Reading a nanobody interface on acyl carrier protein

The binder covers a mostly helical face of a bacterial acyl carrier protein, where exposed hydrophobic side chains lie among acidic ones. All structures and effects on binding described here are computed by modelling, not measured.

The target sequence is: MDRSKLLEQVVDVIADTLSVKKEAINEDTNLVDDIQVDSLDMVDLVLAIEQEFGIEIKDEDITPDIKTIKDVVELLEKYLKI

The starting nanobody is: QVQLQESGGGLVQAGGSLRLSCAASGNIYRIYFMGWYRQAPGKERELVAGIFISGSTDYADSVKGRFTISRDNAKNTVYLQMNSLKPEDTAVYYCAVAALLSPGSRRADKYWGQGTQVTVSS

In silico complex, binder last:
Amino acid sequence: MDRSKLLEQVVDVIADTLSVKKEAINEDTNLVDDIQVDSLDMVDLVLAIEQEFGIEIKDEDITPDIKTIKDVVELLEKYLKI
Amino acid sequence: QVQLQESGGGLVQAGGSLRLSCAASGNIYRIYFMGWYRQAPGKERELVAGIFISGSTDYADSVKGRFTISRDNAKNTVYLQMNSLKPEDTAVYYCAVAALLSPGSRRADKYWGQGTQVTVSS
């Protein structure tokens, strides 16, 4: 899977989970500042990513340090080893 | 079924302190997040402070340095120490919990307390 396709899949999952239009988000979009994601929404996002990509995100990675769509993609690349 | 027991609100003069607590009980598999949101009249609900399963904390800018969140994992209880209180901290404070009830669940359920009034007089 190339990164461009991975990004597209991540955008789709995030848009679905957070009820935002995917046309309004890109890899530089800030989850808190641009689409008002709060801490509870971040939990929902973590679980949605695990389900979509068949991974288990470690407790230590469930932090407010994930800020942009790019950060989500980078975390996912770590778990998918790409 | 998760029950939240909140305590610690009340009336206090500016510069004073309060300590809120929230204990989660019930058939809980895993707690991902515990914290407080607040809502003042005519304003939107906002995050005040929270703690994730990782132990990482999140604070609203307006409370940094004055409020401290902590937890007791053995009791599934979170505490908010509120120091140097200001009239603008006046609000209803709601405990918020995101938890999985079973290992097979793919969606965390969100639980809200009934709210605790905090009133800071000048």

Numbering runs sequentially along each chain, with no antibody scheme. Every mutation is in the binder, and each round is compared with the best design so far, initially the starting nanobody.

Q: In round 1, what do Phe33→Tyr and Val97→Thr do?

A: Predicted affinity is about the same, and neither is kept. Tyr33 in CDR1 rests on target Ser39 and Leu40 as phenylalanine does, suggesting room for a hydroxyl. Position 97 in CDR3 only grazes that leucine with either side chain.

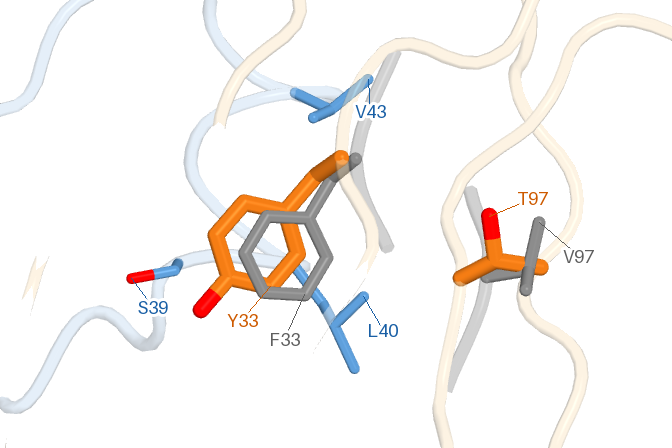
Phe33→Tyr and Val97→Thr near target Ser39, Leu40 and Val43, with old side chains gray, new ones orange and target residues blue. The close-ups each come from a single predicted structure, whose polar contacts are dashed; a bond that most other predictions lack is treated as absent in the text.

Q: Round 2 tries Phe52→Pro in CDR2. What happens?

A: The predicted loss is large, and Phe52 stays. Its ring lies against target Ser39 and Pro64, whereas the proline variant has no reliable pose. Proline probably costs that packing and may also distort the backbone.

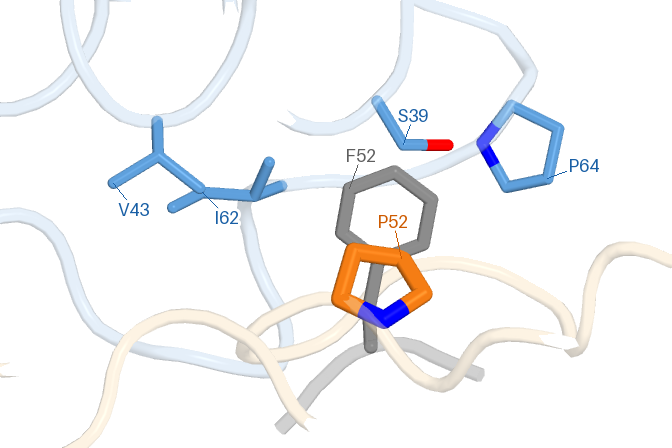
Phe52→Pro with target Ser39, Val43, Ile62 and Pro64.

Q: How does Ile53→Tyr fare in round 3?

A: Predicted affinity is much lower, so it is dropped. Ile53 in CDR2 touches target Asp59 and Ile62; tyrosine keeps only Asp59. Neighboring binder Ser54 loses its contact with target Glu60 and its hydrogen bond to the Ile62 backbone. The larger ring seems to displace this part of the loop.

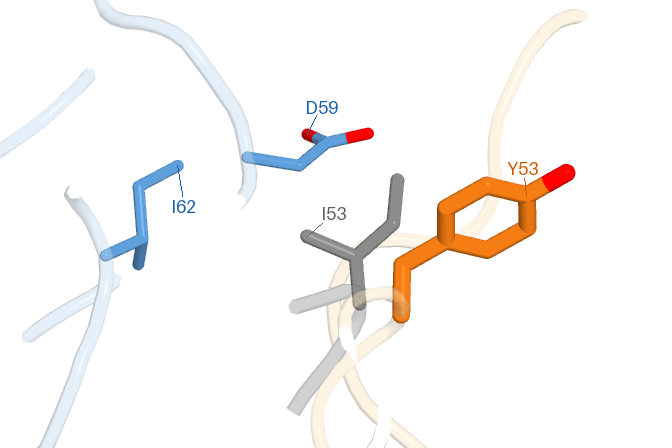
Ile53→Tyr beside target Asp59 and Ile62.

Q: What comes of Phe33→Tyr with Asp109→Gln in round 4?

A: The predicted effect is negative, and both are discarded. Tyr33 retains target Ser39 and Leu40, and position 109 in CDR3 has no lasting contact either way. Framework Tyr37 stops packing against target Asp38, but the contacts offer no clear explanation.

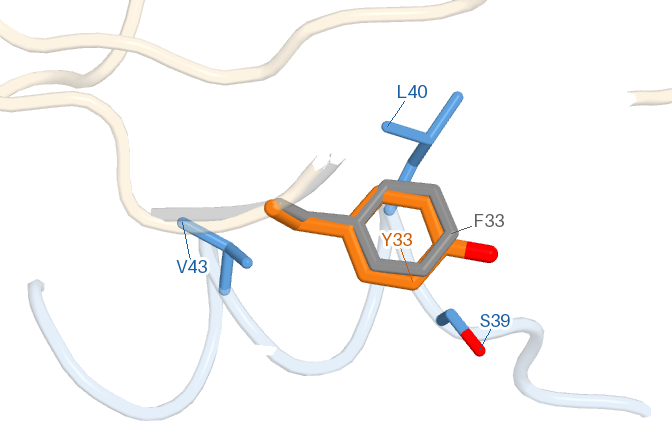
Phe33→Tyr with target Ser39, Leu40 and Val43.

Q: And Phe33→Gly, in round 5?

A: This is a large predicted loss, so Phe33 remains. Glycine removes the ring covering target Ser39 and Leu40, and the complex cannot be placed confidently. Set beside tyrosine, this suggests that the position needs bulk.

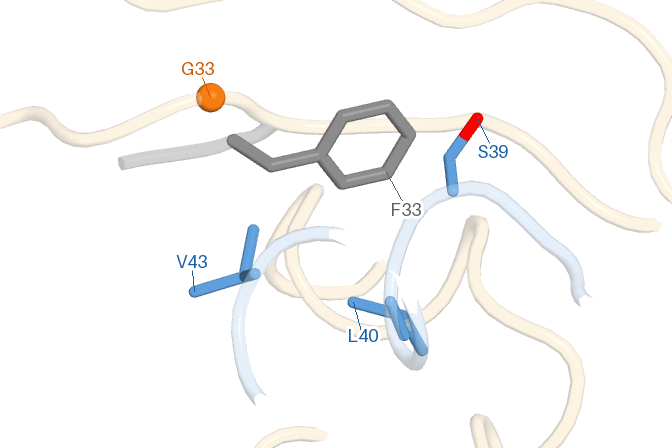
Phe33→Gly, laid onto the earlier pose, near target Ser39, Leu40 and Val43.

Q: Round 6 pairs Tyr32→Arg with Ile53→Asn. What is the result?

A: Predicted affinity falls sharply, and neither is retained. Tyr32 in CDR1 spans target Val43, Leu47 and Ile62. Arginine gives up Leu47 while forming salt bridges to target Glu50 and Asp59. Asn53 hydrogen-bonds to that aspartate but leaves Ile62, and binder Ser54 again loses its hold. The new polar contacts apparently fail to repay the lost packing.

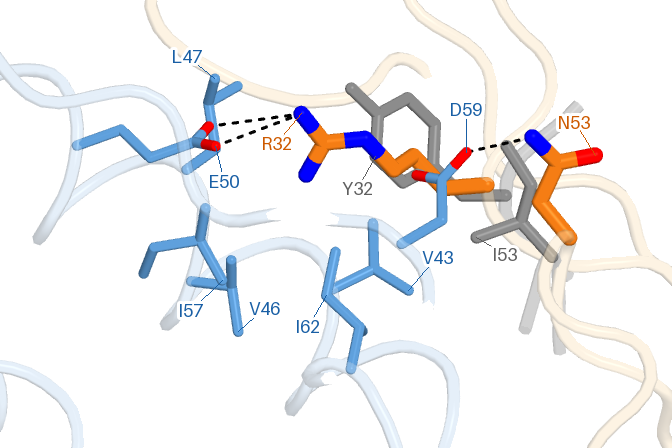
Tyr32→Arg and Ile53→Asn with target Val43, Leu47, Glu50, Asp59 and Ile62.

Q: What follows from Tyr32→Met, Phe33→Ile, Thr57→Val and Arg107→Trp in round 7?

A: The set brings a large predicted loss and is dropped. Met32 holds only target Val43, while Ile33 trades target Leu40 for Val43. Positions 57 and 107 stay marginal. Losing both CDR1 rings is the likeliest cause, hinting that shape matters as well as hydrophobicity.

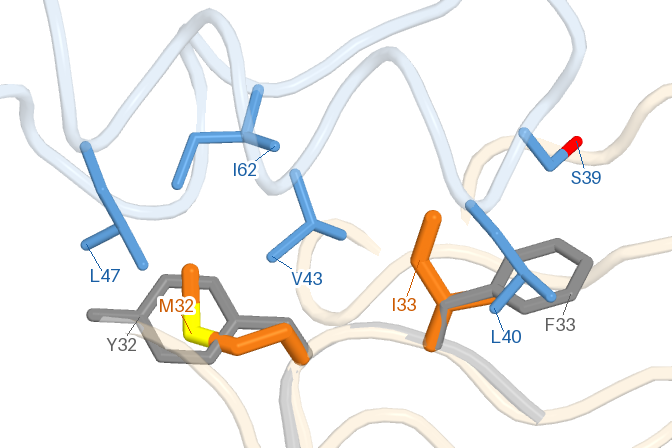
Tyr32→Met and Phe33→Ile with target Ser39, Leu40, Val43, Leu47 and Ile62.

Q: Round 8 combines Phe33→Asn, Ile53→Val, Ser56→Gly and Val97→Asp. How do they do?

A: Predicted affinity is far lower, and none is kept. No dependable pose emerges. Removing the Phe33 ring and putting a charge near target Leu40 are both plausible causes, but the mutations cannot be separated.

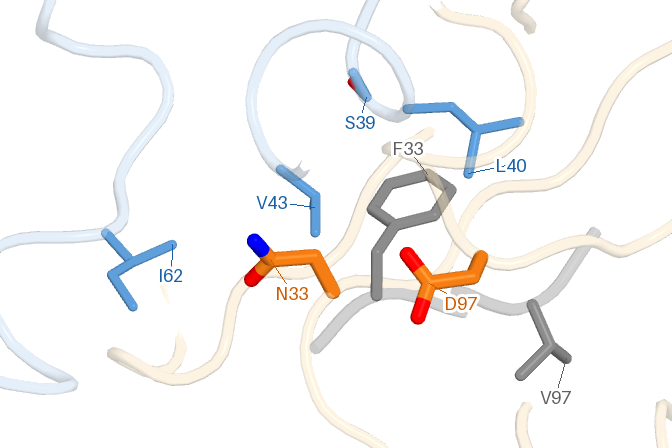
Phe33→Asn and Val97→Asp, laid onto the earlier pose, near target Ser39, Leu40 and Val43.

Q: What does Leu100→Ile in CDR3 do in round 9?

A: It gives a predicted gain and becomes the best design so far. Leucine only brushes target Leu47, whereas isoleucine packs against it. Binder Arg106 now reaches target Ala48 and forms a salt bridge with Glu52, and binder Arg107 hydrogen-bonds to the target Thr17 backbone. Binder Tyr37 and Asp58 lose some packing. Branching nearer the backbone may seat CDR3 more favorably.

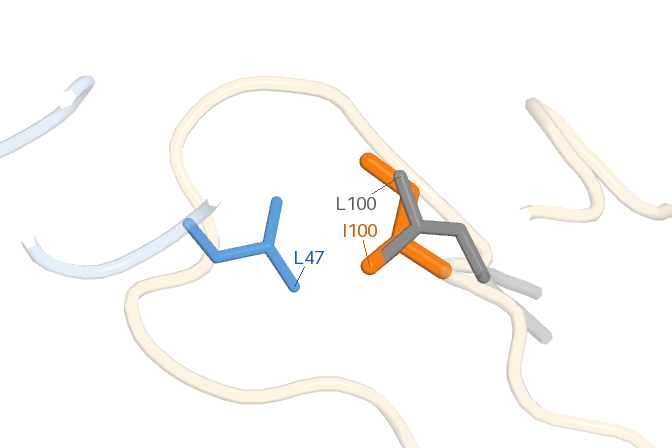
Leu100→Ile beside target Leu47.

Q: In round 10, what about Tyr32→Phe, Ile53→Asp, Ser56→Phe and Ala108→Thr?

A: The predicted effect is strongly negative, and all are discarded. Phe32 misses target Ile62, and positions 53 and 56 lose steady contact, the latter leaving target Thr63 and Pro64. Asp53 may be repelled by target Asp59. Thr108 adds a hydrogen bond to target Asp44, apparently too little to compensate.

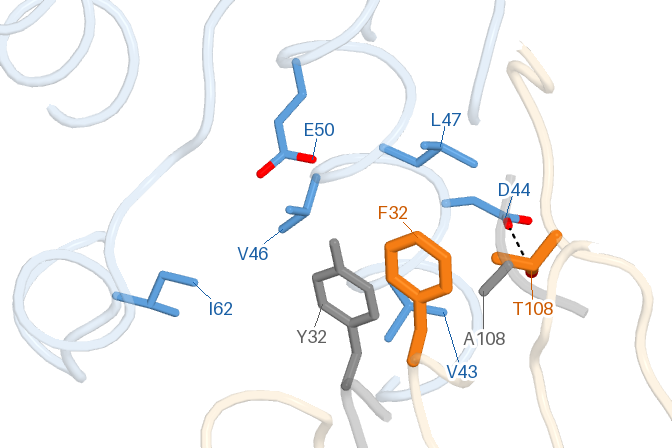
Tyr32→Phe and Ala108→Thr with target Val43, Asp44, Leu47 and Ile62.

Q: What does Phe33→Tyr do alone, in round 11?

A: Predicted affinity is essentially unchanged, so phenylalanine stays. Either ring covers target Ser39 and Leu40, though binder Tyr37 loses its hydrogen bond to target Asp38. The hydroxyl appears tolerated but unrewarded.

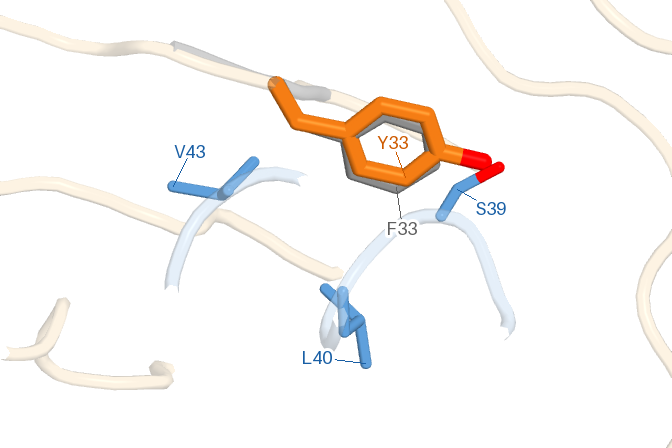
Phe33→Tyr near target Ser39, Leu40 and Val43.

Q: Round 12 joins Phe33→Tyr to Ala108→Pro. What changes?

A: Predicted affinity is lower, and the pair is dropped. Tyr33 keeps its usual partners. Pro108 in CDR3 exchanges a backbone hydrogen bond to target Asp44 for packing on Val43, Asp44 and Leu47. Binder Arg106 and Arg107 lose their round 9 contacts. Since Tyr33 alone is neutral, the proline or the pairing is probably responsible.

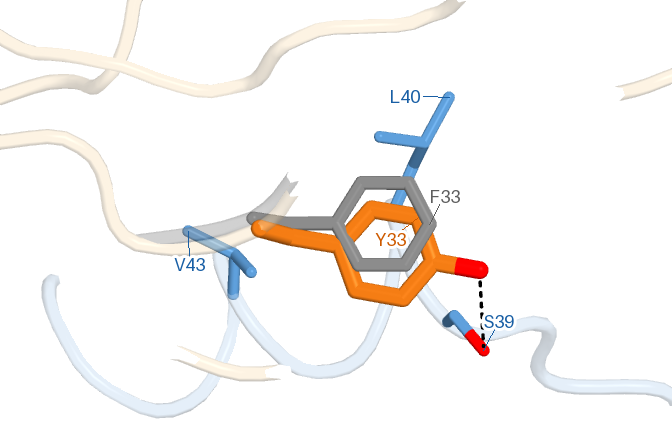
Phe33→Tyr alongside target Ser39, Leu40 and Val43.

Q: How do Ser56→Gly, Val97→Thr, Ala108→Pro and Lys110→His fare in round 13?

A: Predicted affinity is higher, and all four join Ile100 in the best design so far. Lys110 in CDR3 touches target Leu40 and forms a salt bridge with Asp44; histidine packs on both and hydrogen-bonds to Asp44 and the Leu40 backbone. Pro108 again covers target Val43, Asp44 and Leu47.

Gly56 largely withdraws from target Thr63 and Pro64, while binder Phe52 gains Ile62 and Thr63. Thr97 stays peripheral. The round 9 arginine contacts disappear, but binder Arg106 now pairs with target Glu50. No single mutation can take the credit, and the proline's value seems to depend on its company.

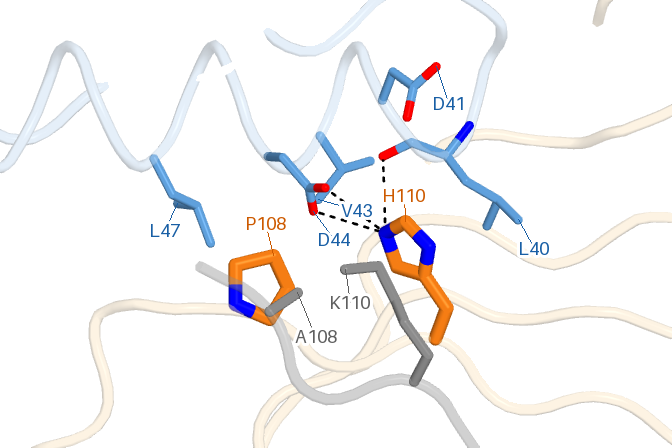
Lys110→His and Ala108→Pro with target Leu40, Asp41, Val43, Asp44 and Leu47.

Q: Round 14 brings Tyr32→Asn, Phe33→Tyr, Ile53→Leu and Gly56→Arg. What results?

A: A large predicted loss rules out the set. The binder shifts, with Asn32 retaining only target Leu47, Tyr33 moving from target Ser39 to Val43, and Leu53 disengaging. Arg56 forms salt bridges to target Glu50 and Asp59, while binder Arg30 loses its own to Asp59. Again, new charge pairs do not seem to replace packing.

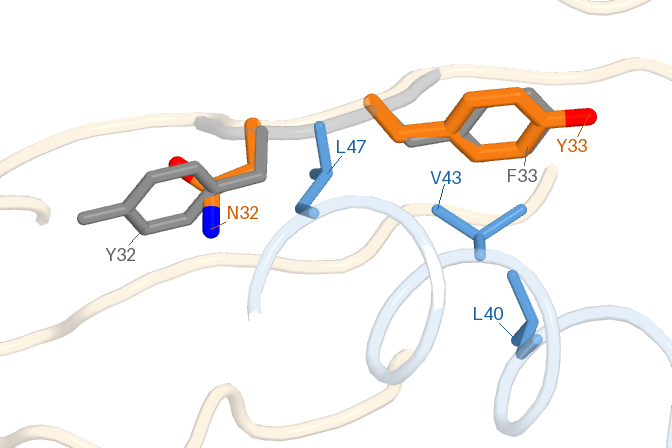
Phe33→Tyr and Tyr32→Asn, with the old binder laid onto the new pose, near target Leu40, Val43 and Leu47.

Q: What is the effect of Tyr32→Pro and Ser54→Asn in round 15?

A: Predicted affinity drops steeply, and neither is adopted. Pro32 reaches only target Val43. Asn54 hydrogen-bonds to the backbone of target Glu60 instead of Ile62, and binder Ile53 also loses Ile62. Uncovering that hydrophobic residue may account for much of the cost.

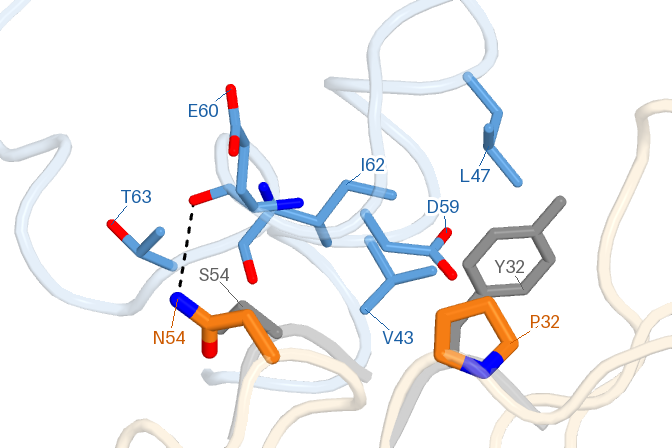
Ser54→Asn and Tyr32→Pro with target Val43, Leu47, Glu60, Ile62 and Thr63.

Q: Round 16 tries Asp58→Ser with Asp109→Gln. How does it turn out?

A: The predicted effect is positive, and both enter the best design so far. Asp58 in CDR2 hydrogen-bonds to target Ser39 and touches Pro64, whereas serine merely skims Pro64. Position 109 still has no steady partner, so contacts do not explain the gain. Shedding negative charge near an acidic target could help, although Gln109 also appears in the predicted loss of round 4.

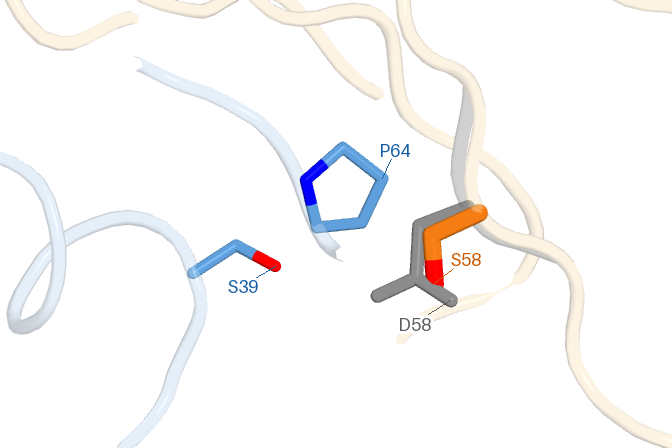
Asp58→Ser near target Ser39 and Pro64.

Q: What do Tyr32→Phe, Phe52→Leu, Ser54→Phe and Ile100→Tyr do in round 17?

A: Predicted affinity is much lower, and none is carried forward. The variant has no trustworthy pose. By now binder Phe52 touches target Ser39, Met42, Val43, Ile62, Thr63 and Pro64, a site leucine may underfill. Phe54 also lacks serine's hydrogen-bonding hydroxyl, so the blame is uncertain.

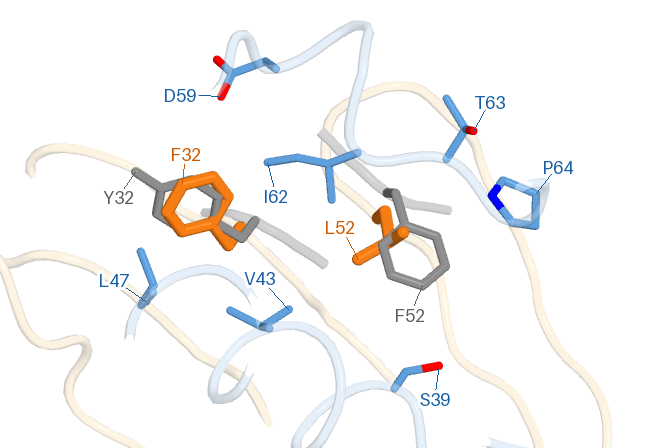
Phe52→Leu and Tyr32→Phe with target Ser39, Val43, Leu47, Ile62 and Pro64.

Q: In round 18, what comes of Arg30→Glu, Tyr32→Arg, Phe52→Arg and Ala96→Gly?

A: The outcome is a large predicted loss, and the set is dropped. The binder adopts a different pose. Glu30 loses the salt bridge to target Asp59, as expected for like charges. Arg32 keeps Leu47 and hydrogen-bonds to target Gln51, Arg52 leaves the phenylalanine's site to pair with target Glu50, and Gly96 has no steady contact. The aromatic residues probably help fix the original orientation.

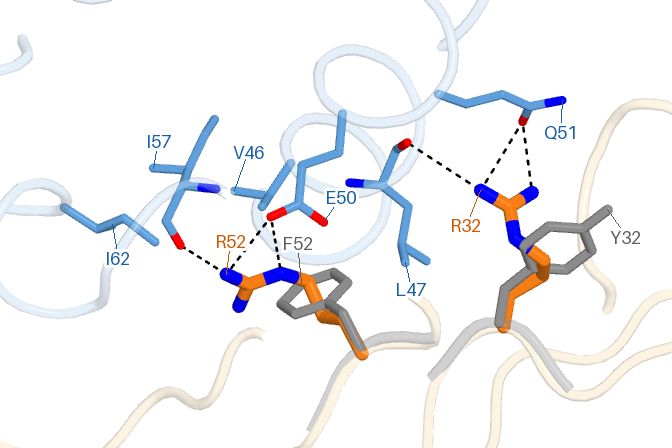
Phe52→Arg and Tyr32→Arg, with the old binder laid onto the new pose, near target Val46, Leu47, Glu50, Gln51 and Ile57.

Q: Round 19 makes Tyr32→Arg, Gly56→Ala, Ser58→Ala and Ala96→Pro. What happens?

A: The predicted effect is strongly negative, and all are discarded. No convincing pose is found. Only Tyr32 has substantial target contacts beforehand, making its removal a suspect, though Pro96 could also disturb the base of CDR3.

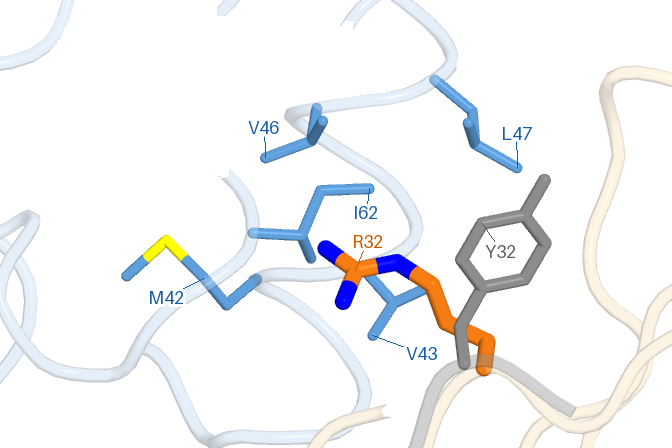
Tyr32→Arg, laid onto the earlier pose, near target Met42, Val43, Leu47 and Ile62.

The overall best is the round 16 design, carrying Ser56→Gly, Asp58→Ser, Val97→Thr, Leu100→Ile, Ala108→Pro, Asp109→Gln and Lys110→His. Its predicted affinity is far higher than the starting nanobody's, and its interface is modelled with confidence.

Its sequence is: QVQLQESGGGLVQAGGSLRLSCAASGNIYRIYFMGWYRQAPGKERELVAGIFISGGTSYADSVKGRFTISRDNAKNTVYLQMNSLKPEDTAVYYCATAAILSPGSRRPQHYWGQGTQVTVSS

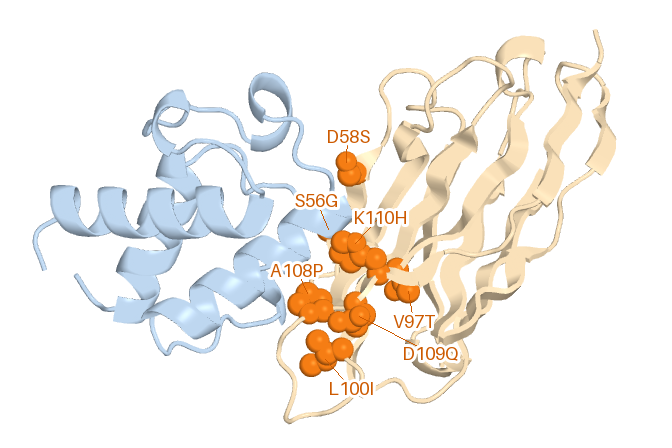
The final complex, with the target pale blue, the binder pale orange and side chains that differ from the start as orange spheres.

For this target, the predictions favor an aromatic core: binder Tyr32 across target Val43, Leu47 and Ile62, Phe33 or tyrosine over Ser39 and Leu40, and Phe52 between Val43 and Pro64. Binder Ile53 and a small, polar Ser54 engage the target stretch from Asp59 to Ile62, while framework Tyr37 and Trp112 cover target Leu40.

In CDR3, they favor branched Ile100, although its contact with target Leu47 ends up faint, and Pro108 with His110 around target Asp44, a pair supported only as part of a larger set. At the rim, binder Arg30 and Arg106 complement target Asp59 and Glu50, and neutral residues at binder positions 58 and 109 are favored together.

The predictions argue against stripping the ring from binder position 33 or 52, putting a bulky ring at 53, and trading hydrophobic packing for salt bridges. They also discourage replacing Tyr32, though it is never changed alone.